Client: The target is lectin BRA-3 from Amphibalanus amphitrite.

Its sequence is: MTPSLRALLVTLSLAVSVSSESCPSGWVAFRDSCYYRSTYTIEWETANEICAAIQPAARQPSVHDLVTDAFIAETLLGGDRAWLGLSRVDGVWSWSDGSADDWHYWYCDQPGATGDACVITNYAGTGKWATYRCDDPHYFVCQVHAANVTATAV

The starting nanobody is: EVQLVESGGGLVQAGDSLRLSCTASGRTGGISLTAWFRQAPGKEREFVSVIIWRSGSTDYADSVRGRFSISADSAKNTVYLQMNSLKPEDTAVYYCAVHLKRRGSSRRARRSRFHWGQGTQVTVSS

Consultant: Every structure and every effect on binding discussed here comes from computational prediction, not measurement.

Client: What does H99N do in the binder's CDR3?

Consultant: Predicted affinity is essentially unchanged, so the starting design stays. Histidine rests against target T46 and hydrogen-bonds to E49, while asparagine touches and bonds to T46 alone. The pose shifts, bringing binder K101 against target E43 and binder R107 into a salt bridge with E45, which may offset the lost bond.

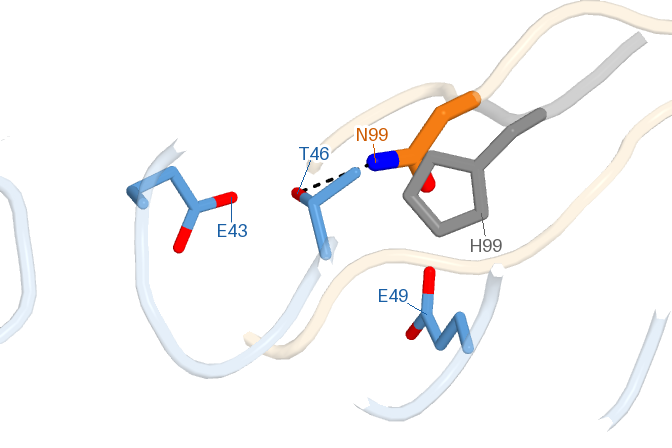
H99N near target E43, T46 and E49, with the old side chain gray, the new one orange and target residues blue. The close-ups each come from a single predicted structure, whose polar contacts are dashed; the text follows the consensus of the predictions, so the two can differ.

Client: What about S57V and D59L in CDR2, together with H99Y?

Consultant: That mutant is predicted to diminish binding. Originally, binder S57 and D59 lie against target Y40, D59 hydrogen-bonds to Y36, and H99 bonds to E49. The mutant cannot be placed reliably, so its contacts are unknown. Leucine cannot make aspartate's side-chain hydrogen bond, but no single mutation can be blamed.

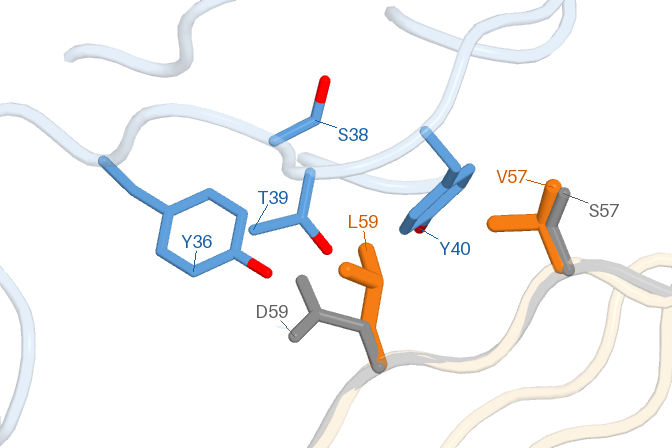
D59L and S57V laid onto the earlier pose, near target Y36, S38, T39 and Y40.

Client: And F114I in CDR3?

Consultant: It gives a predicted loss. The phenylalanine lies against E49 and A53 on a target helix, and with isoleucine the model finds no dependable binding arrangement. A flat ring may cover that helical surface better than a smaller, branched side chain.

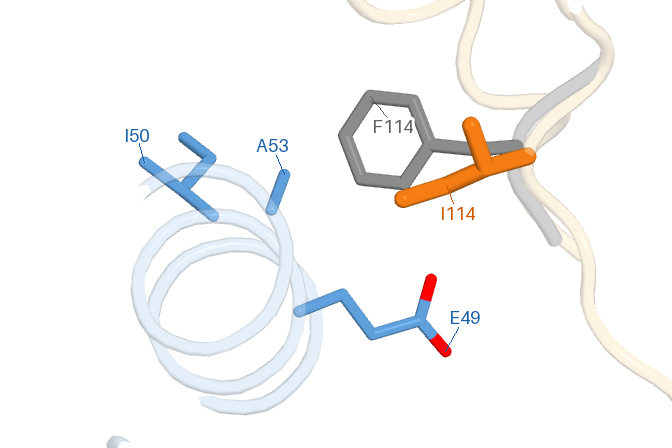
F114I laid onto the earlier pose, near target E49, I50 and A53.

Client: How does I52V in CDR2 fare with S106L and R113N in CDR3?

Consultant: Predicted affinity increases greatly, making this the best design so far. V52 keeps isoleucine's contacts with target Y40 and I42. Where S106 has no stable partner, leucine nestles against target W44, V89 and C134, plausibly burying a hydrophobic patch. At 113, arginine's packing against target E49 gives way to a backbone hydrogen bond. Binder L33 and H99 also gain contacts with target T46, and binder K101 with E43. All three mutations carry forward, though this mutant alone cannot divide the credit.

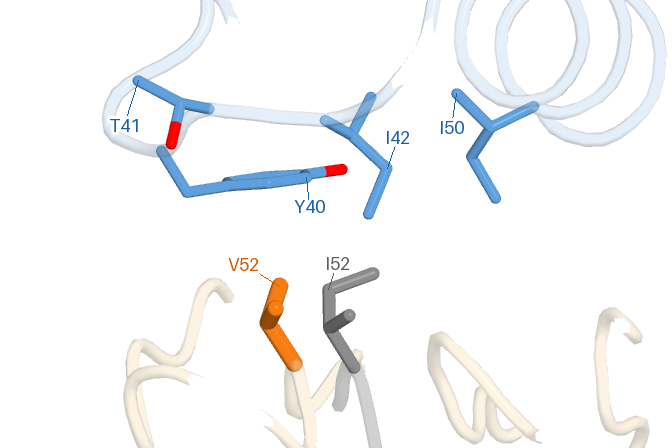
I52V beside target Y40, T41, I42 and I50.

Client: From that design, what happens with N113S?

Consultant: The mutant is less likely to bind, by the model. Asparagine's backbone hydrogen bond to target E49 dwindles to a faint touch with serine. Binder H99 and S112 also lose contacts with E49, and L33 with target T46. Serine has the same backbone atoms, so asparagine probably helps by shaping the loop.

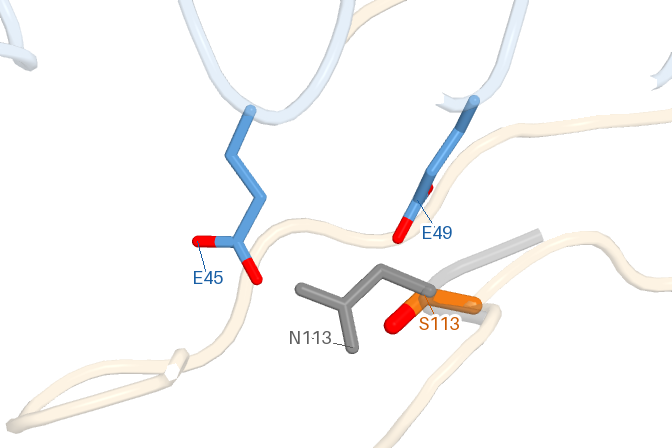
N113S near target E45 and E49.

Client: Suppose position 52 goes back, with V52I?

Consultant: That brings a large predicted loss. Valine touches target Y40 and I42, whereas isoleucine keeps only Y40. The contacts that binder L33, H99 and K101 gained with target T46 and E43 disappear too. This isolates valine's value in the current design, and suggests that one extra carbon can disturb how neighboring loops sit.

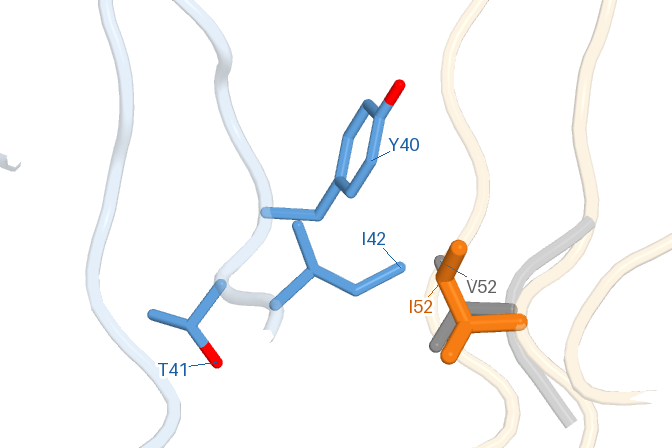
V52I beside target Y40, T41 and I42.

Client: What does S57T do in the same loop?

Consultant: It is predicted to destabilize the complex severely. Serine only grazes target Y40, and threonine presses against it more fully. However, binder L33 loses target T46, K101 loses E43, and N113 loses its backbone bond to E49. The added methyl group may improve one local contact while levering the binder away from the helix.

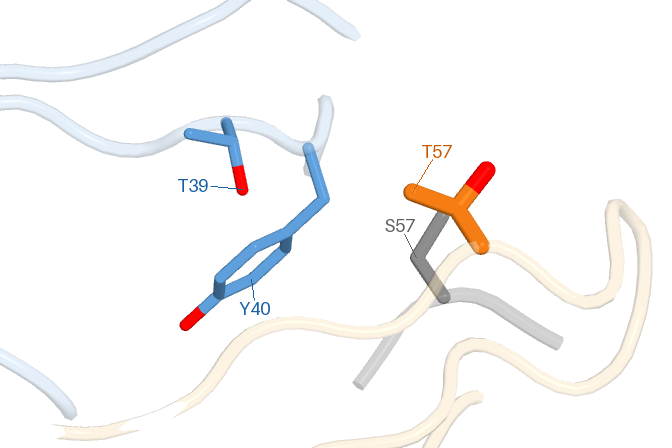
S57T near target T39 and Y40.

Client: How about S112K in CDR3?

Consultant: Predicted affinity decreases sharply. Serine hydrogen-bonds to target E49, but lysine finds no lasting partner despite its complementary charge. Binder L33, R102 and N113 also lose contacts with target T46, E45 and E49, respectively. Lysine is probably too long for a spot that suits a short hydrogen-bond donor.

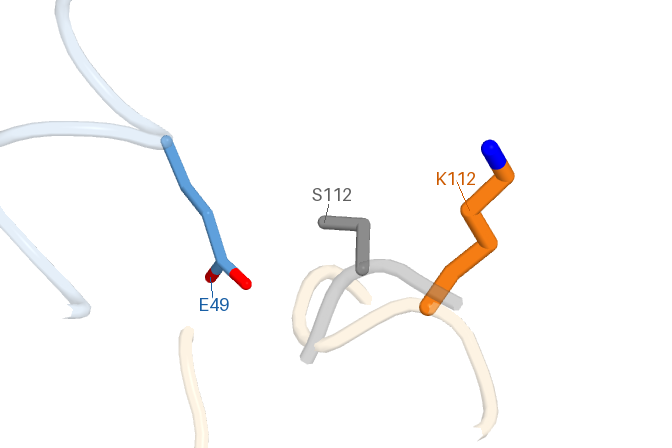
S112K near target E49.

Client: And L33F in CDR1?

Consultant: By the model, this mutant is far less likely to bind. Leucine fits against target I42 and T46, while the phenylalanine mutant has no trustworthy placement. The larger, rigid ring may crowd this spot, though there are no new contacts to confirm that.

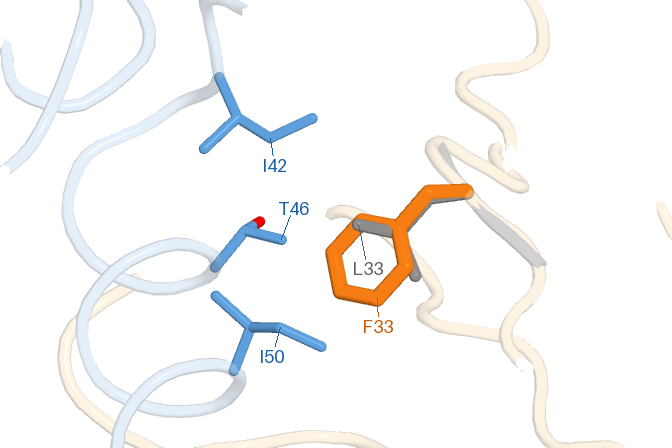
L33F laid onto the earlier pose, near target I42, T46 and I50.

Client: What comes of S105R in CDR3?

Consultant: It is predicted to boost binding and joins the best design so far. Serine scarcely reaches target D116, whereas arginine forms salt bridges with both D90 and D116. Its length and positive charge seem well matched to this acidic pair. Binder R45 and R108 also gain hydrogen bonds to the target backbone, at A53 and V92 respectively.

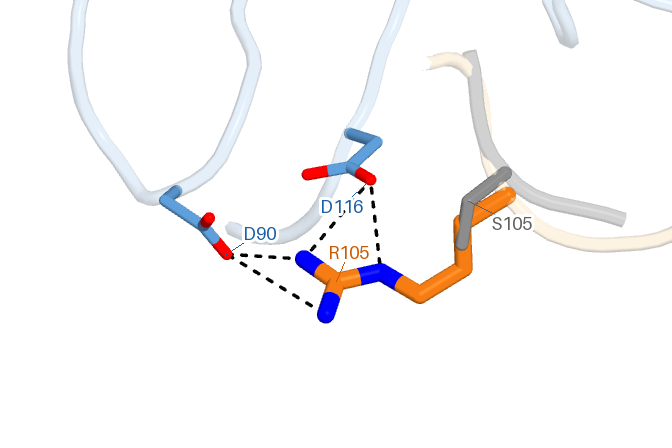
S105R near target D90 and D116.

Client: With that in place, what about S55D in CDR2?

Consultant: The result is a large predicted gain, and this becomes the best design so far. Serine has no consistent target contact, and aspartate merely brushes target T41. The bigger change is next door: binder R54 now hydrogen-bonds to T41's side chain and backbone and leans on target P137. Aspartate may work indirectly, by holding that arginine in a useful orientation.

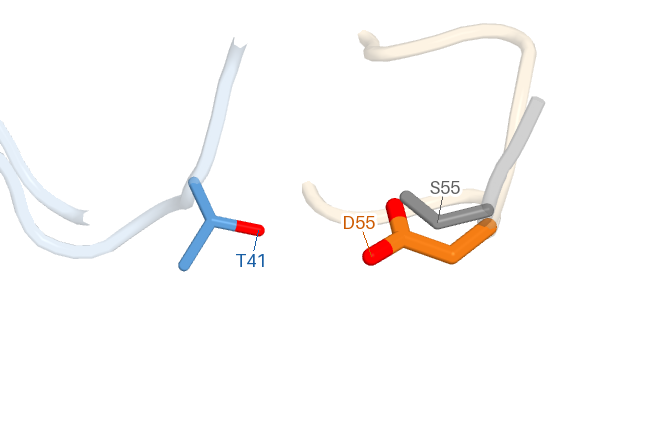
S55D near target T41.

Client: Then what does R54N do?

Consultant: Predicted affinity decreases. Arginine's hydrogen bonds to target T41 and its contact with P137 vanish, and asparagine makes no steady replacement. Although it can form hydrogen bonds, it is probably too short to span the gap.

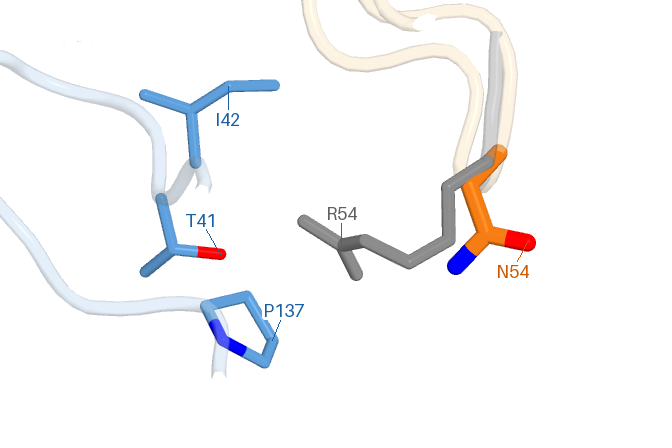
R54N near target T41, I42 and P137.

Client: How do R54Q, L106I and F114L behave together?

Consultant: They are predicted to diminish binding greatly. Glutamine loses R54's hold on target T41 and P137. Isoleucine at 106 retains target V89 and C134 but gives up W44 and E45. Leucine at 114 makes a backbone hydrogen bond to target E49 in place of the ring's packing across E49, I50 and A53. Binder L33 gains target I50, but H99 loses E49, and binder E44 loses target A151. All three sites give something up, so their shares of the loss are unclear.

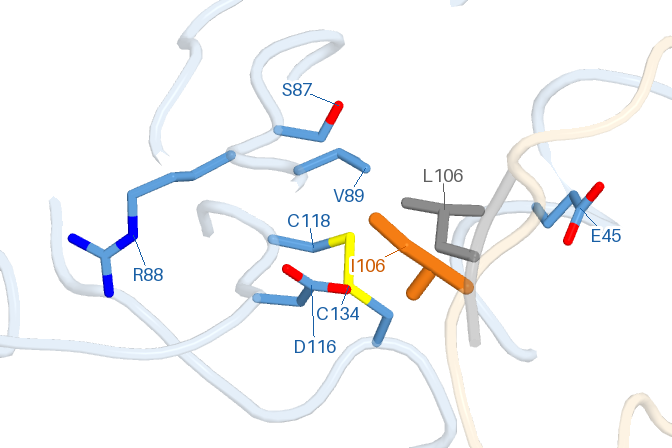
L106I among target E45, V89, D116, C118 and C134.

Client: What is the effect of K101H in CDR3?

Consultant: Predicted binding holds about level, and K101 stays. Lysine lies against target E43 and forms a salt bridge with it. Histidine keeps the packing and trades the bridge for a hydrogen bond to target D135, so one polar interaction appears to compensate for the other.

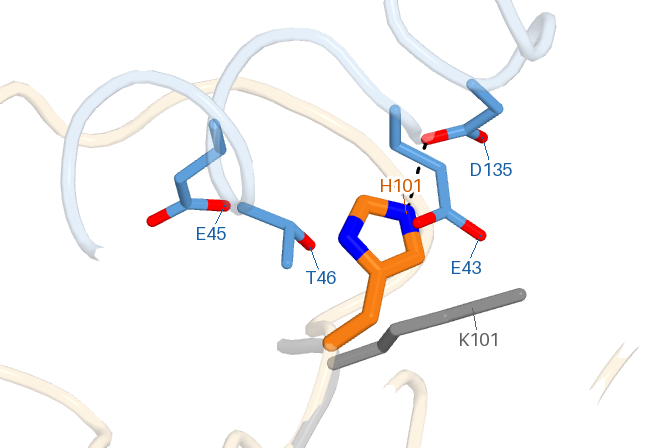
K101H near target E43, E45, T46 and D135.

Client: And V50A in CDR2?

Consultant: This is predicted to destabilize the complex substantially. Valine sits against target Y40, a contact alanine does not sustain. Binder L33 picks up Y40 while leaving target T46, and binder V52 loses I42. Removing two methyl groups may leave a gap that the neighbors rearrange to fill, at the cost of their own contacts.

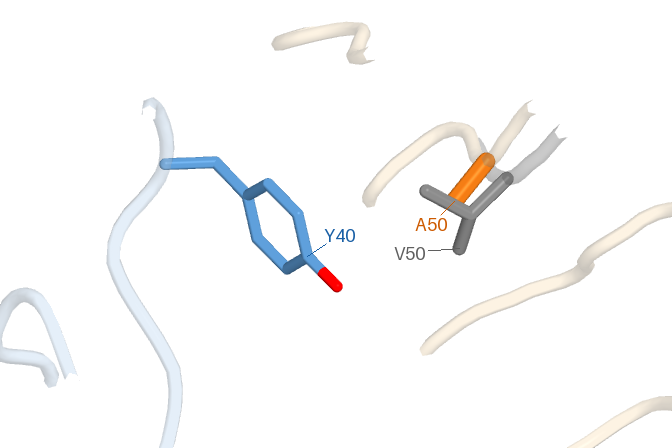
V50A beside target Y40.

Client: How does R102H in CDR3 compare?

Consultant: Predicted affinity is about the same, so R102 remains. Arginine rests on target E45 and forms salt bridges with E45 and E49. Histidine still touches E45 and hydrogen-bonds to E49, while binder E44 loses target A151. A full positive charge seems dispensable here when packing and a polar contact survive.

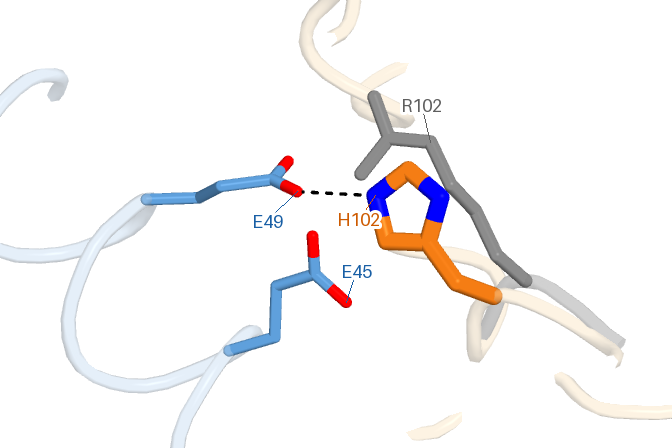
R102H near target E45 and E49.

Client: What about R107L in that loop?

Consultant: It is predicted to be roughly neutral and is not carried forward. Neither arginine nor leucine engages the target consistently, and the contact between binder E44 and target A151 again drops away with little apparent cost. A hydrophobic side chain presumably adds nothing without a surface to cover.

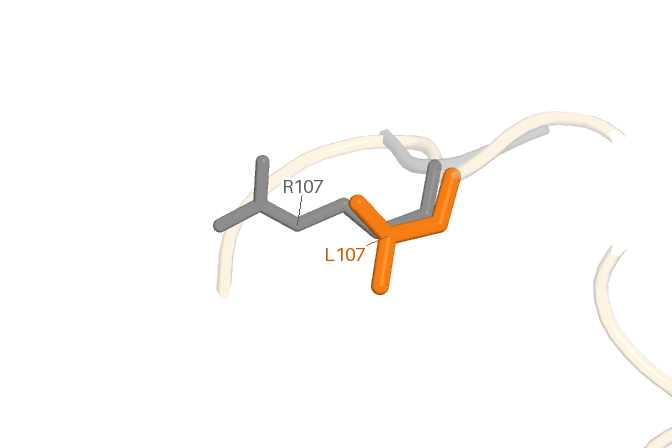
R107L, with no target residue close enough to be drawn.

Client: Which design is best overall?

Consultant: The one carrying I52V, S55D, S105R, S106L and R113N. It shows a large predicted gain over the start, and its interface is modelled with confidence.

Its sequence is: EVQLVESGGGLVQAGDSLRLSCTASGRTGGISLTAWFRQAPGKEREFVSVIVWRDGSTDYADSVRGRFSISADSAKNTVYLQMNSLKPEDTAVYYCAVHLKRRGRLRRARRSNFHWGQGTQVTVSS

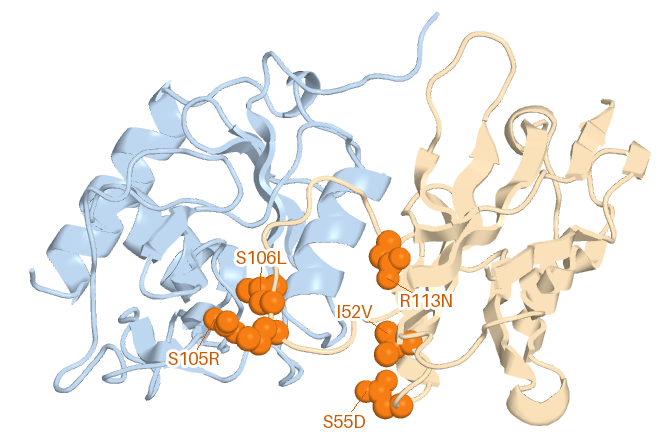
The whole final complex, with the target pale blue, the binder pale orange and side chains that differ from the start as orange spheres.

Client: So what does this target want from a binder?

Consultant: The predictions favor closely sized aliphatic side chains around target Y40, I42 and T46: leucine at binder position 33 and valines at 50 and 52, with a small serine at 57. Binder D59 hydrogen-bonds to target Y36 and T39 nearby, though its contribution is never isolated. Along the target helix through E49 and A53, they favor binder F114's aromatic ring and the short, polar S112 and N113. Binder positions 99, 101 and 102 face the same helix and each tolerate a polar substitute.

Farther out, they favor long, positive side chains: binder R105 for target D90 and D116, and binder R54 for target T41 and P137, with D55 beside it. Binder L106 covers the hydrophobic patch at target W44, V89 and C134, although its support comes only from combined mutations.

They argue against extra bulk at binder positions 33, 52 and 57, a long lysine at 112, shorter side chains at 50, 54 or 113, and removing the ring at 114. Even a single added carbon can bring a large predicted loss, so judge each mutation by what happens to the surrounding contacts as well as its own.